# Designing a minibinder for a DUF6922 domain

The target is a DUF6922 domain-containing protein from an unclassified Spirochaetota bacterium.

Target sequence: MLYNFSMDSWINNLSPELFWDVLQSEINPEKHERWLVERVLQRGRWEDWLLVRANYGKNRLRNLSPQLKLDPKAENFLKIYCGT

Starting binder sequence: ESAAEKLVKILKKYPGEEEKIFRKAIEAFMAGKENLNFWLEKLSKGEDPEKAFEEVKKKAGITEKDVEGVEELSAEEVMELGESLIKEIKKEQ

Every structure and every change in binding described here comes from computation, not from experiment.

## Binder helices 2, 3 and 6 and a linking loop

What happens when the starting design, the first reference, receives F29→M in helix 2 and L81→A in helix 6?

Predicted binding is far weaker, and the variant cannot be placed reliably on the target. In the reference, F29 rests against target N76 and I80 and makes a backbone hydrogen bond to N76, while L81 lies against target I80, Y81 and T84. Losing a rigid ring and most of a leucine probably strips cover from I80, though either swap could dominate.

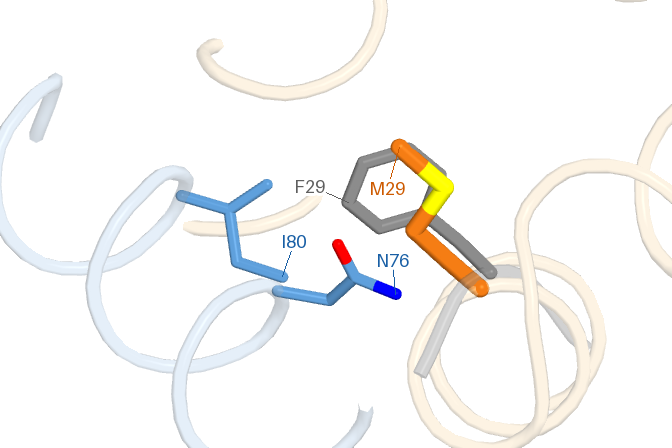
F29→M is overlaid on the reference's pose near target N76 and I80, with the old side chain gray, the new one orange and target residues blue. Here and below, any dashes link polar atoms that lie close in one sampled model; the discussion ignores those that don't recur across predictions.

Does the charge reversal E41→K in helix 3 matter?

It is predicted to be neutral. Neither side chain keeps up a contact with the target, which likely explains the indifference. The reference stays.

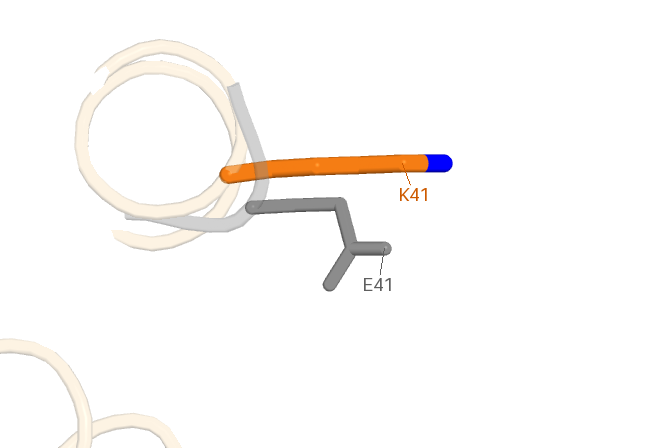
E41→K is shown with no target residue near enough to draw.

How does the binder fare with G61→D in a loop and E77→D in helix 6?

It is predicted to bind better. G61 had no lasting contact, whereas D61 forms a salt bridge and a backbone hydrogen bond with target K73. The shorter D77 keeps the salt bridge that E77 made with target R53. The new charge pair is a plausible source of the gain, but the swaps are not tested separately. Both enter the reference.

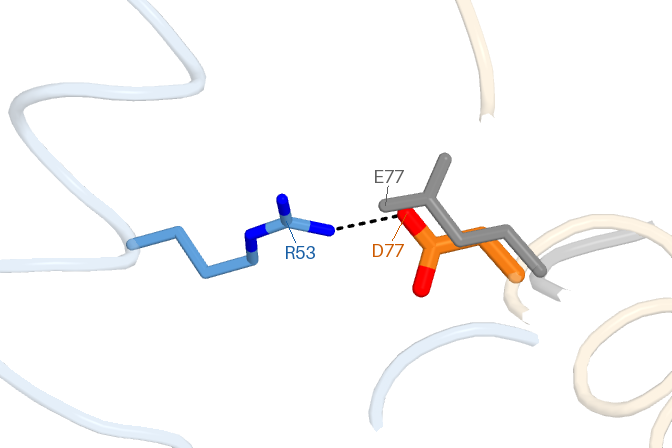
E77→D is shown beside target R53.

## Along the target helix from K73 to G83

What do E72→H in helix 5 and E88→R in helix 6 do together?

They are expected to hurt badly, and are dropped. H72 keeps its predecessor's contact with target W46 and removes an acid from the vicinity of target E47. R88, however, leaves target I80 and brings a positive charge close to target K79. That repulsion may outweigh its new hydrogen bond to the backbone of target T84 and a new salt bridge from binder E80 to target K58. Binder M30 also slips off target K73, and binder E80 and L81 off T84.

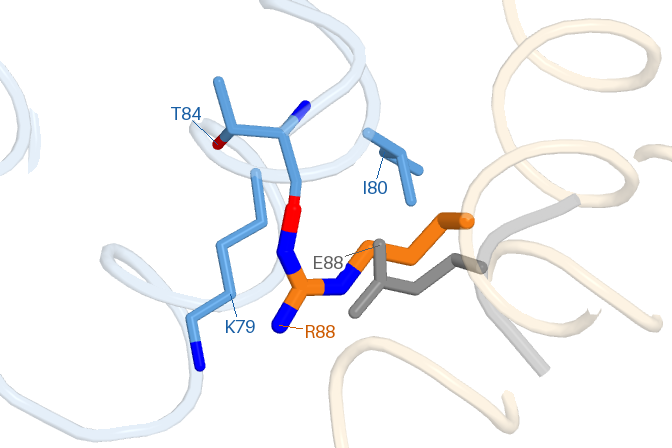
E88→R is shown with target K79, I80 and T84.

What about M30→E in helix 2 with L85→Y in helix 6?

The pair is predicted to be strongly deleterious, leaving no trustworthy bound arrangement. In the reference, which stands, M30 lies against target K73 and F77 and makes a backbone hydrogen bond to N76, while L85 touches target I80. A charge beside the F77 ring may be costly to bury, and tyrosine may crowd I80. This trial cannot separate those possibilities.

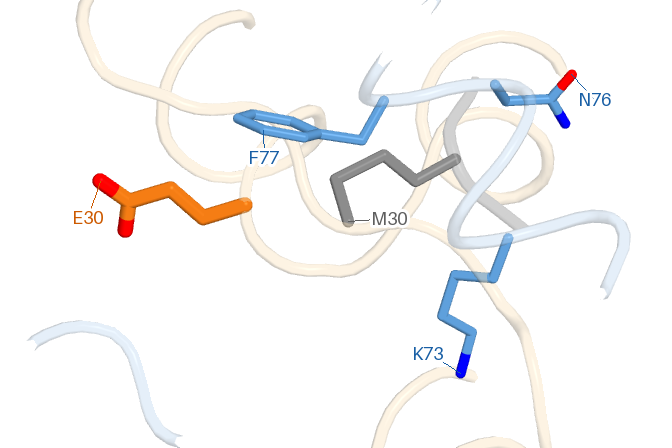
M30→E is overlaid on the reference's pose with target K73, N76 and F77.

How do M30→S and L81→K compare with the reference?

This variant is predicted to bind much worse and is discarded. Again the model cannot settle on how it docks. Serine is probably too short to replace methionine against target K73 and F77, and lysine would put a charge where leucine meets target I80 and Y81. Both swaps remove hydrophobic surface from the same face.

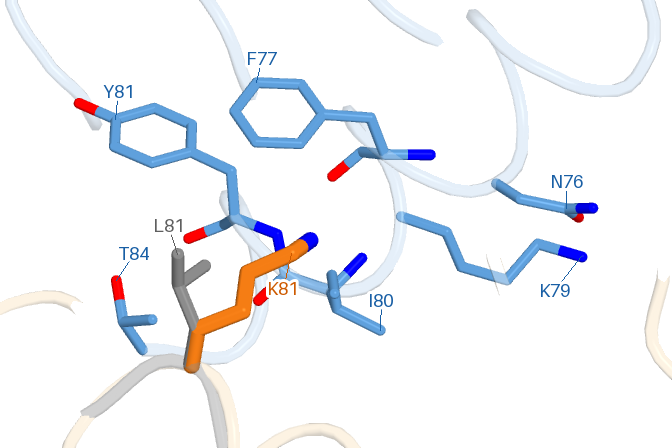
L81→K is overlaid on the reference's pose among target N76, F77, K79, I80, Y81 and T84.

## Target W46 and I80 and their neighbours

Does V70→I in helix 5 make a difference?

Predicted binding is essentially unchanged, so valine stays. V70 has no persistent target contact, and the slightly larger isoleucine only grazes target W46, apparently too lightly to matter.

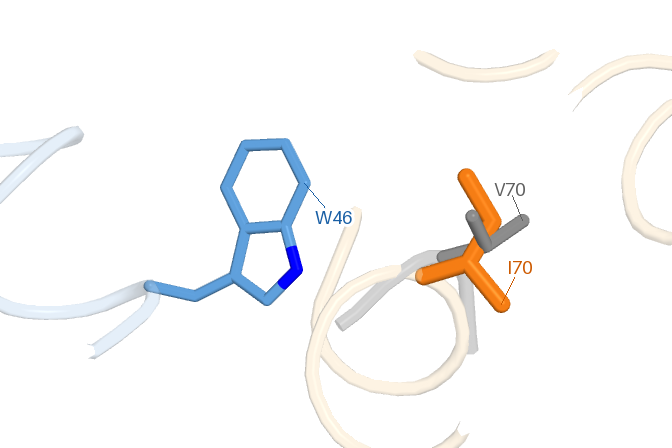
V70→I is shown near target W46.

What follows from G69→F, one position earlier?

This swap is predicted to boost binding. Glycine only brushed target W46, but the phenylalanine ring settles against target R45, W46, W49 and F77. Binder K65 also gains a hydrogen bond to the backbone of target R43, and binder L81 now reaches F77. Because the swap comes alone, it earns the credit, probably by covering aromatic surface that glycine left bare. F69 joins the reference.

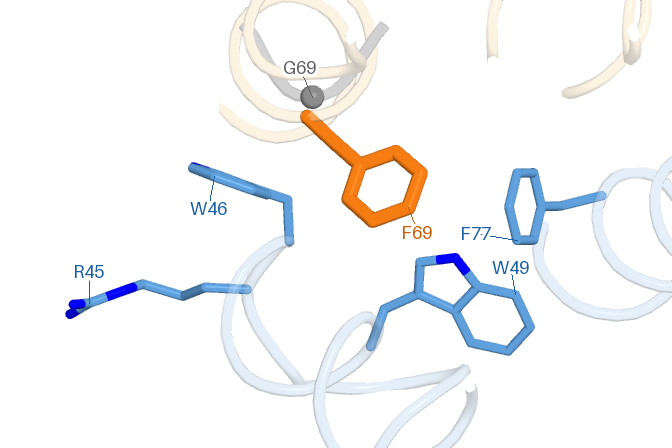
G69→F is shown among target R45, W46, W49 and F77.

How does helix 6 respond to S84→W with E88→I?

Together they are predicted to diminish binding sharply, and neither is kept. S84 hydrogen-bonds to the backbone of target I80 and fits against I80, G83 and T84. Tryptophan loses both the bond and the T84 contact. I88 touches I80 and G83 but gives up glutamate's contact with target K79. Elsewhere, binder I26 leaves I80, K65 loses its bond to target R43, and F69 leaves target W49. The bulky ring may be shifting the binder where a small polar group fitted closely.

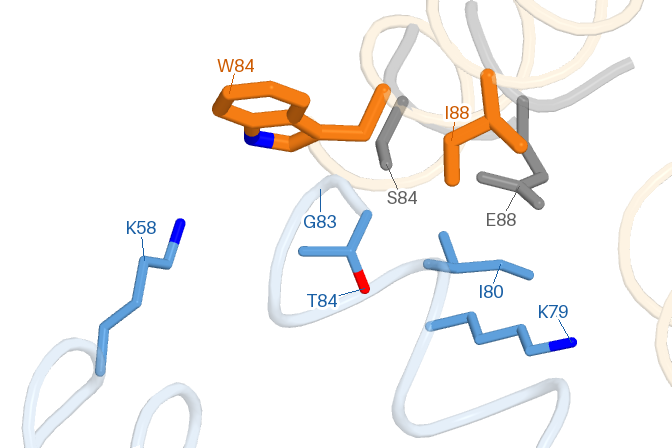
S84→W and E88→I are shown with target K58, K79, I80, G83 and T84.

What is the effect of E72→S in helix 5 and L73→M in the following loop?

The combination is expected to help. Serine preserves the contact with target W46 without placing an acid near target E47. L73 has no stable contact in the reference, whereas the longer, flexible methionine reaches target W46 and F77. Binder K65 also settles against target R43 and binder D77 against W46, although F69 loses target W49. Better aromatic coverage, less repulsion or both could be responsible. Both swaps are carried forward.

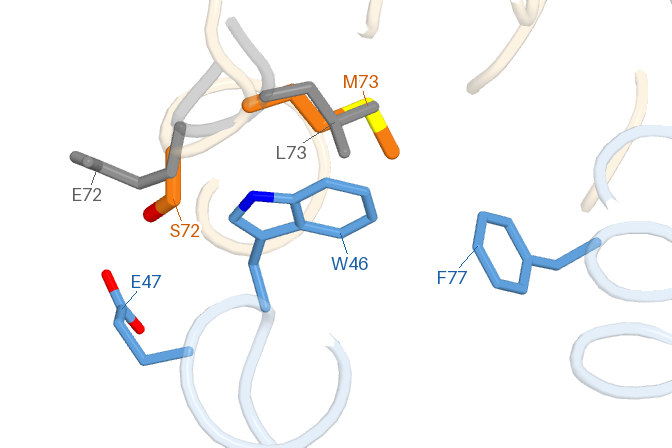
E72→S and L73→M are shown with target W46, E47 and F77.

What happens with the smaller side chains of F69→L and L85→V?

Predicted binding stays about level, and the reference is retained. L69 holds target R45 and W46 but misses F77, and V85 still touches target I80. Binder K65 no longer leans on target R43. With M73 now present, position 69 seems to need hydrophobic bulk more than a ring specifically.

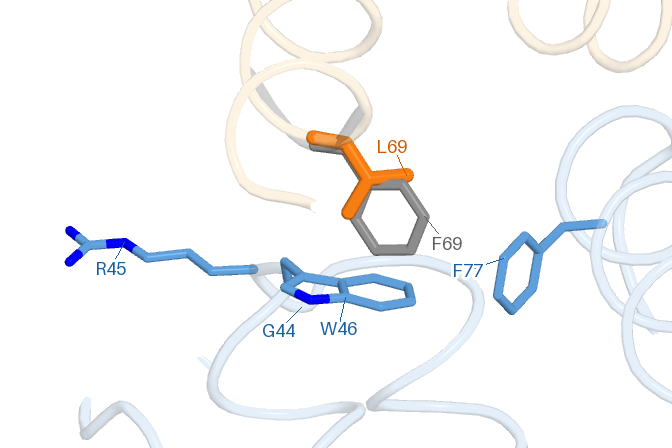
F69→L is shown with target G44, R45, W46 and F77.

## Binder side chains facing target R53 and K73 to T84

What does the added hydroxyl of F29→Y do?

It is expected neither to help nor to hurt. Tyrosine reproduces phenylalanine's contacts with target N76 and I80, including the backbone hydrogen bond, and gains no new partner. F29 remains.

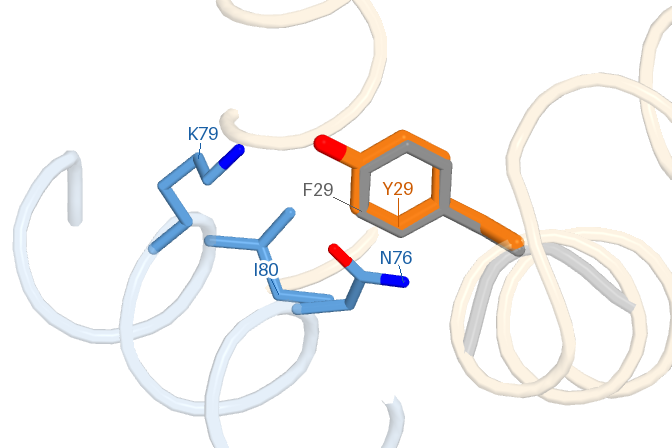
F29→Y is shown with target N76, K79 and I80.

How about S74→A in the loop before helix 6, together with L85→Q?

These swaps are predicted to be neutral and are not adopted. Serine and alanine both merely skim target W46, and glutamine lies against target I80 as leucine did. Since both valine and polar glutamine are tolerated at position 85, it may sit at the rim of the hydrophobic patch.

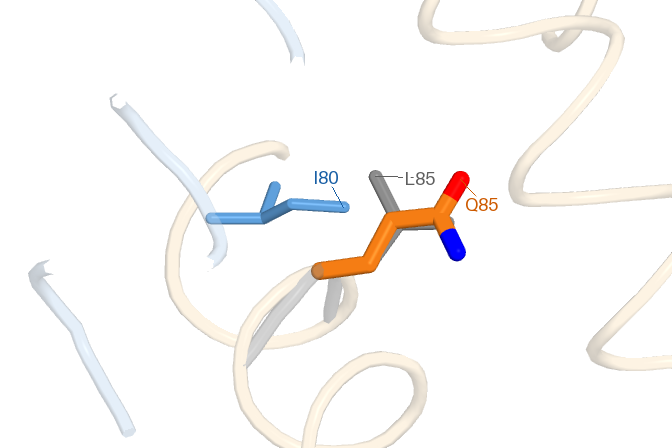
L85→Q is shown beside target I80.

What comes of replacing two aspartates through D61→Y and D77→L?

Predicted binding is much weaker, so the aspartates stay. Y61 keeps the backbone hydrogen bond to target K73, and L77 still touches target W46, but the salt bridges to K73 and target R53 are gone. Binder K65 also loses contacts with target R43 and G44, and L81 leaves target F77. Binder F69 regains target W49 and S72 adds a backbone hydrogen bond to W46, but these apparently cannot make up for the missing charge pairs.

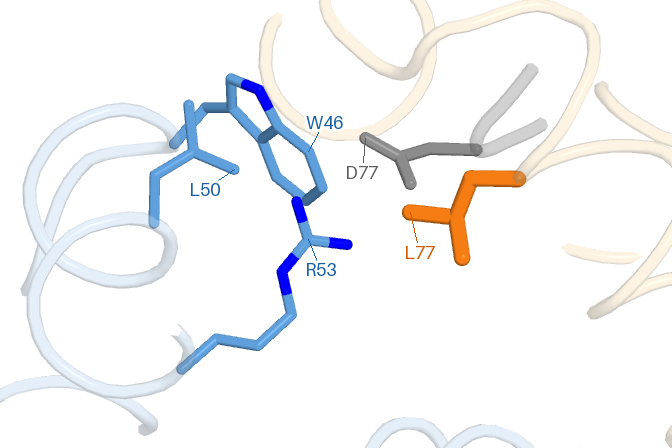
D77→L is shown with target W46, L50 and R53.

How does the design fare with M30→D and S72→I?

It is predicted to bind far worse, and the reference holds. D30 retains the backbone hydrogen bond to target N76 but loses target K73 and sets a charge against target F77. I72 touches target W46 as serine did. Binder K65 again loses contacts with target R43 and G44, and L81 with F77. Position 30 is the likelier cause, since every replacement there accompanies a large predicted loss, though always alongside another swap.

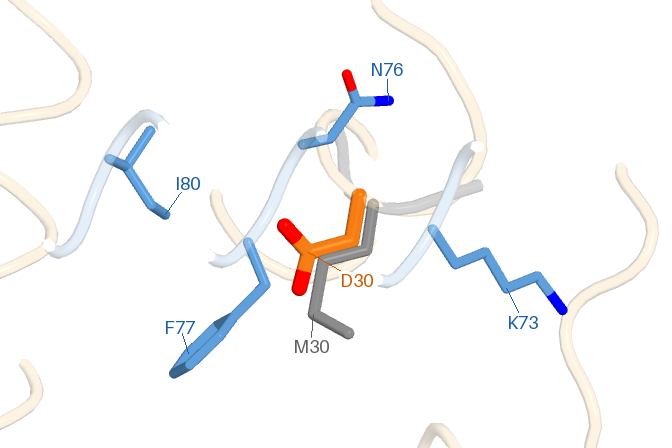
M30→D is shown with target K73, N76, F77 and I80.

Do E80→T and E92→Q in helix 6 alter the picture?

No appreciable change in binding is predicted, and both glutamates remain. Threonine preserves the contact with target T84, while Q92 trades a salt bridge with target K79 for a glancing touch. That bridge, near the binder's end, may be too exposed to contribute much.

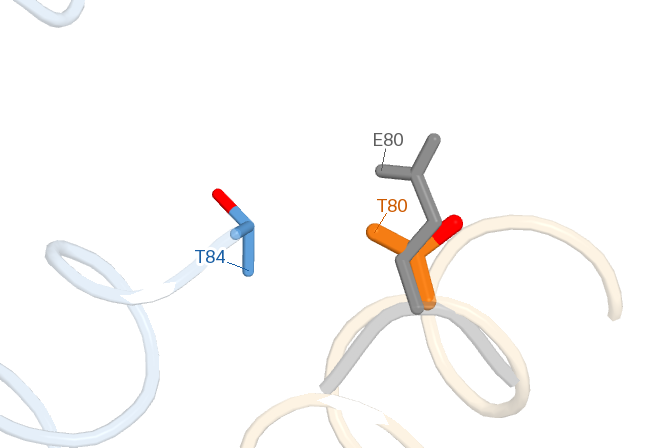
E80→T is shown beside target T84.

## What the target asks of a binder

The best design overall carries G61→D, G69→F, E72→S, L73→M and E77→D. It is predicted to bind far better than the starting design, with a confidently modelled interface.

Final binder sequence: ESAAEKLVKILKKYPGEEEKIFRKAIEAFMAGKENLNFWLEKLSKGEDPEKAFEEVKKKADITEKDVEFVESMSAEDVMELGESLIKEIKKEQ

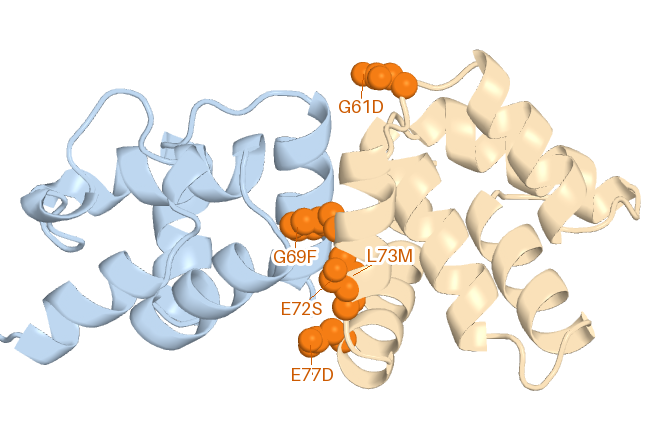
The final complex shows the target in pale blue and the binder in pale orange, with side chains that differ from the start as orange spheres.

The predictions favor hydrophobic cover over two adjoining patches. Around target F77, I80 and Y81, that means methionine at binder position 30, leucine at 81 and an aromatic ring at 29, supported by I26. Around target R45, W46 and F77, it means phenylalanine or leucine at binder position 69 and methionine at 73, with a small neutral residue at 72.

Polar contacts frame these patches. The predictions favor binder acids at 61 and 77, facing target K73 and R53, and retain D66 against K73 and K65 against the backbone of target R43 and G44. They also favor a small hydrogen-bonding serine at binder position 84 and glutamate at 88, near target K79. Binder positions 41, 70, 74, 80, 85 and 92 appear more forgiving, although tyrosine at 85 remains suspect.

The predictions argue against small or charged residues at binder positions 30 and 81, bulk at 84, a positive charge facing target K79, and removing the acids at 61 and 77 together. These warnings all come from paired swaps, so each position's share is an inference.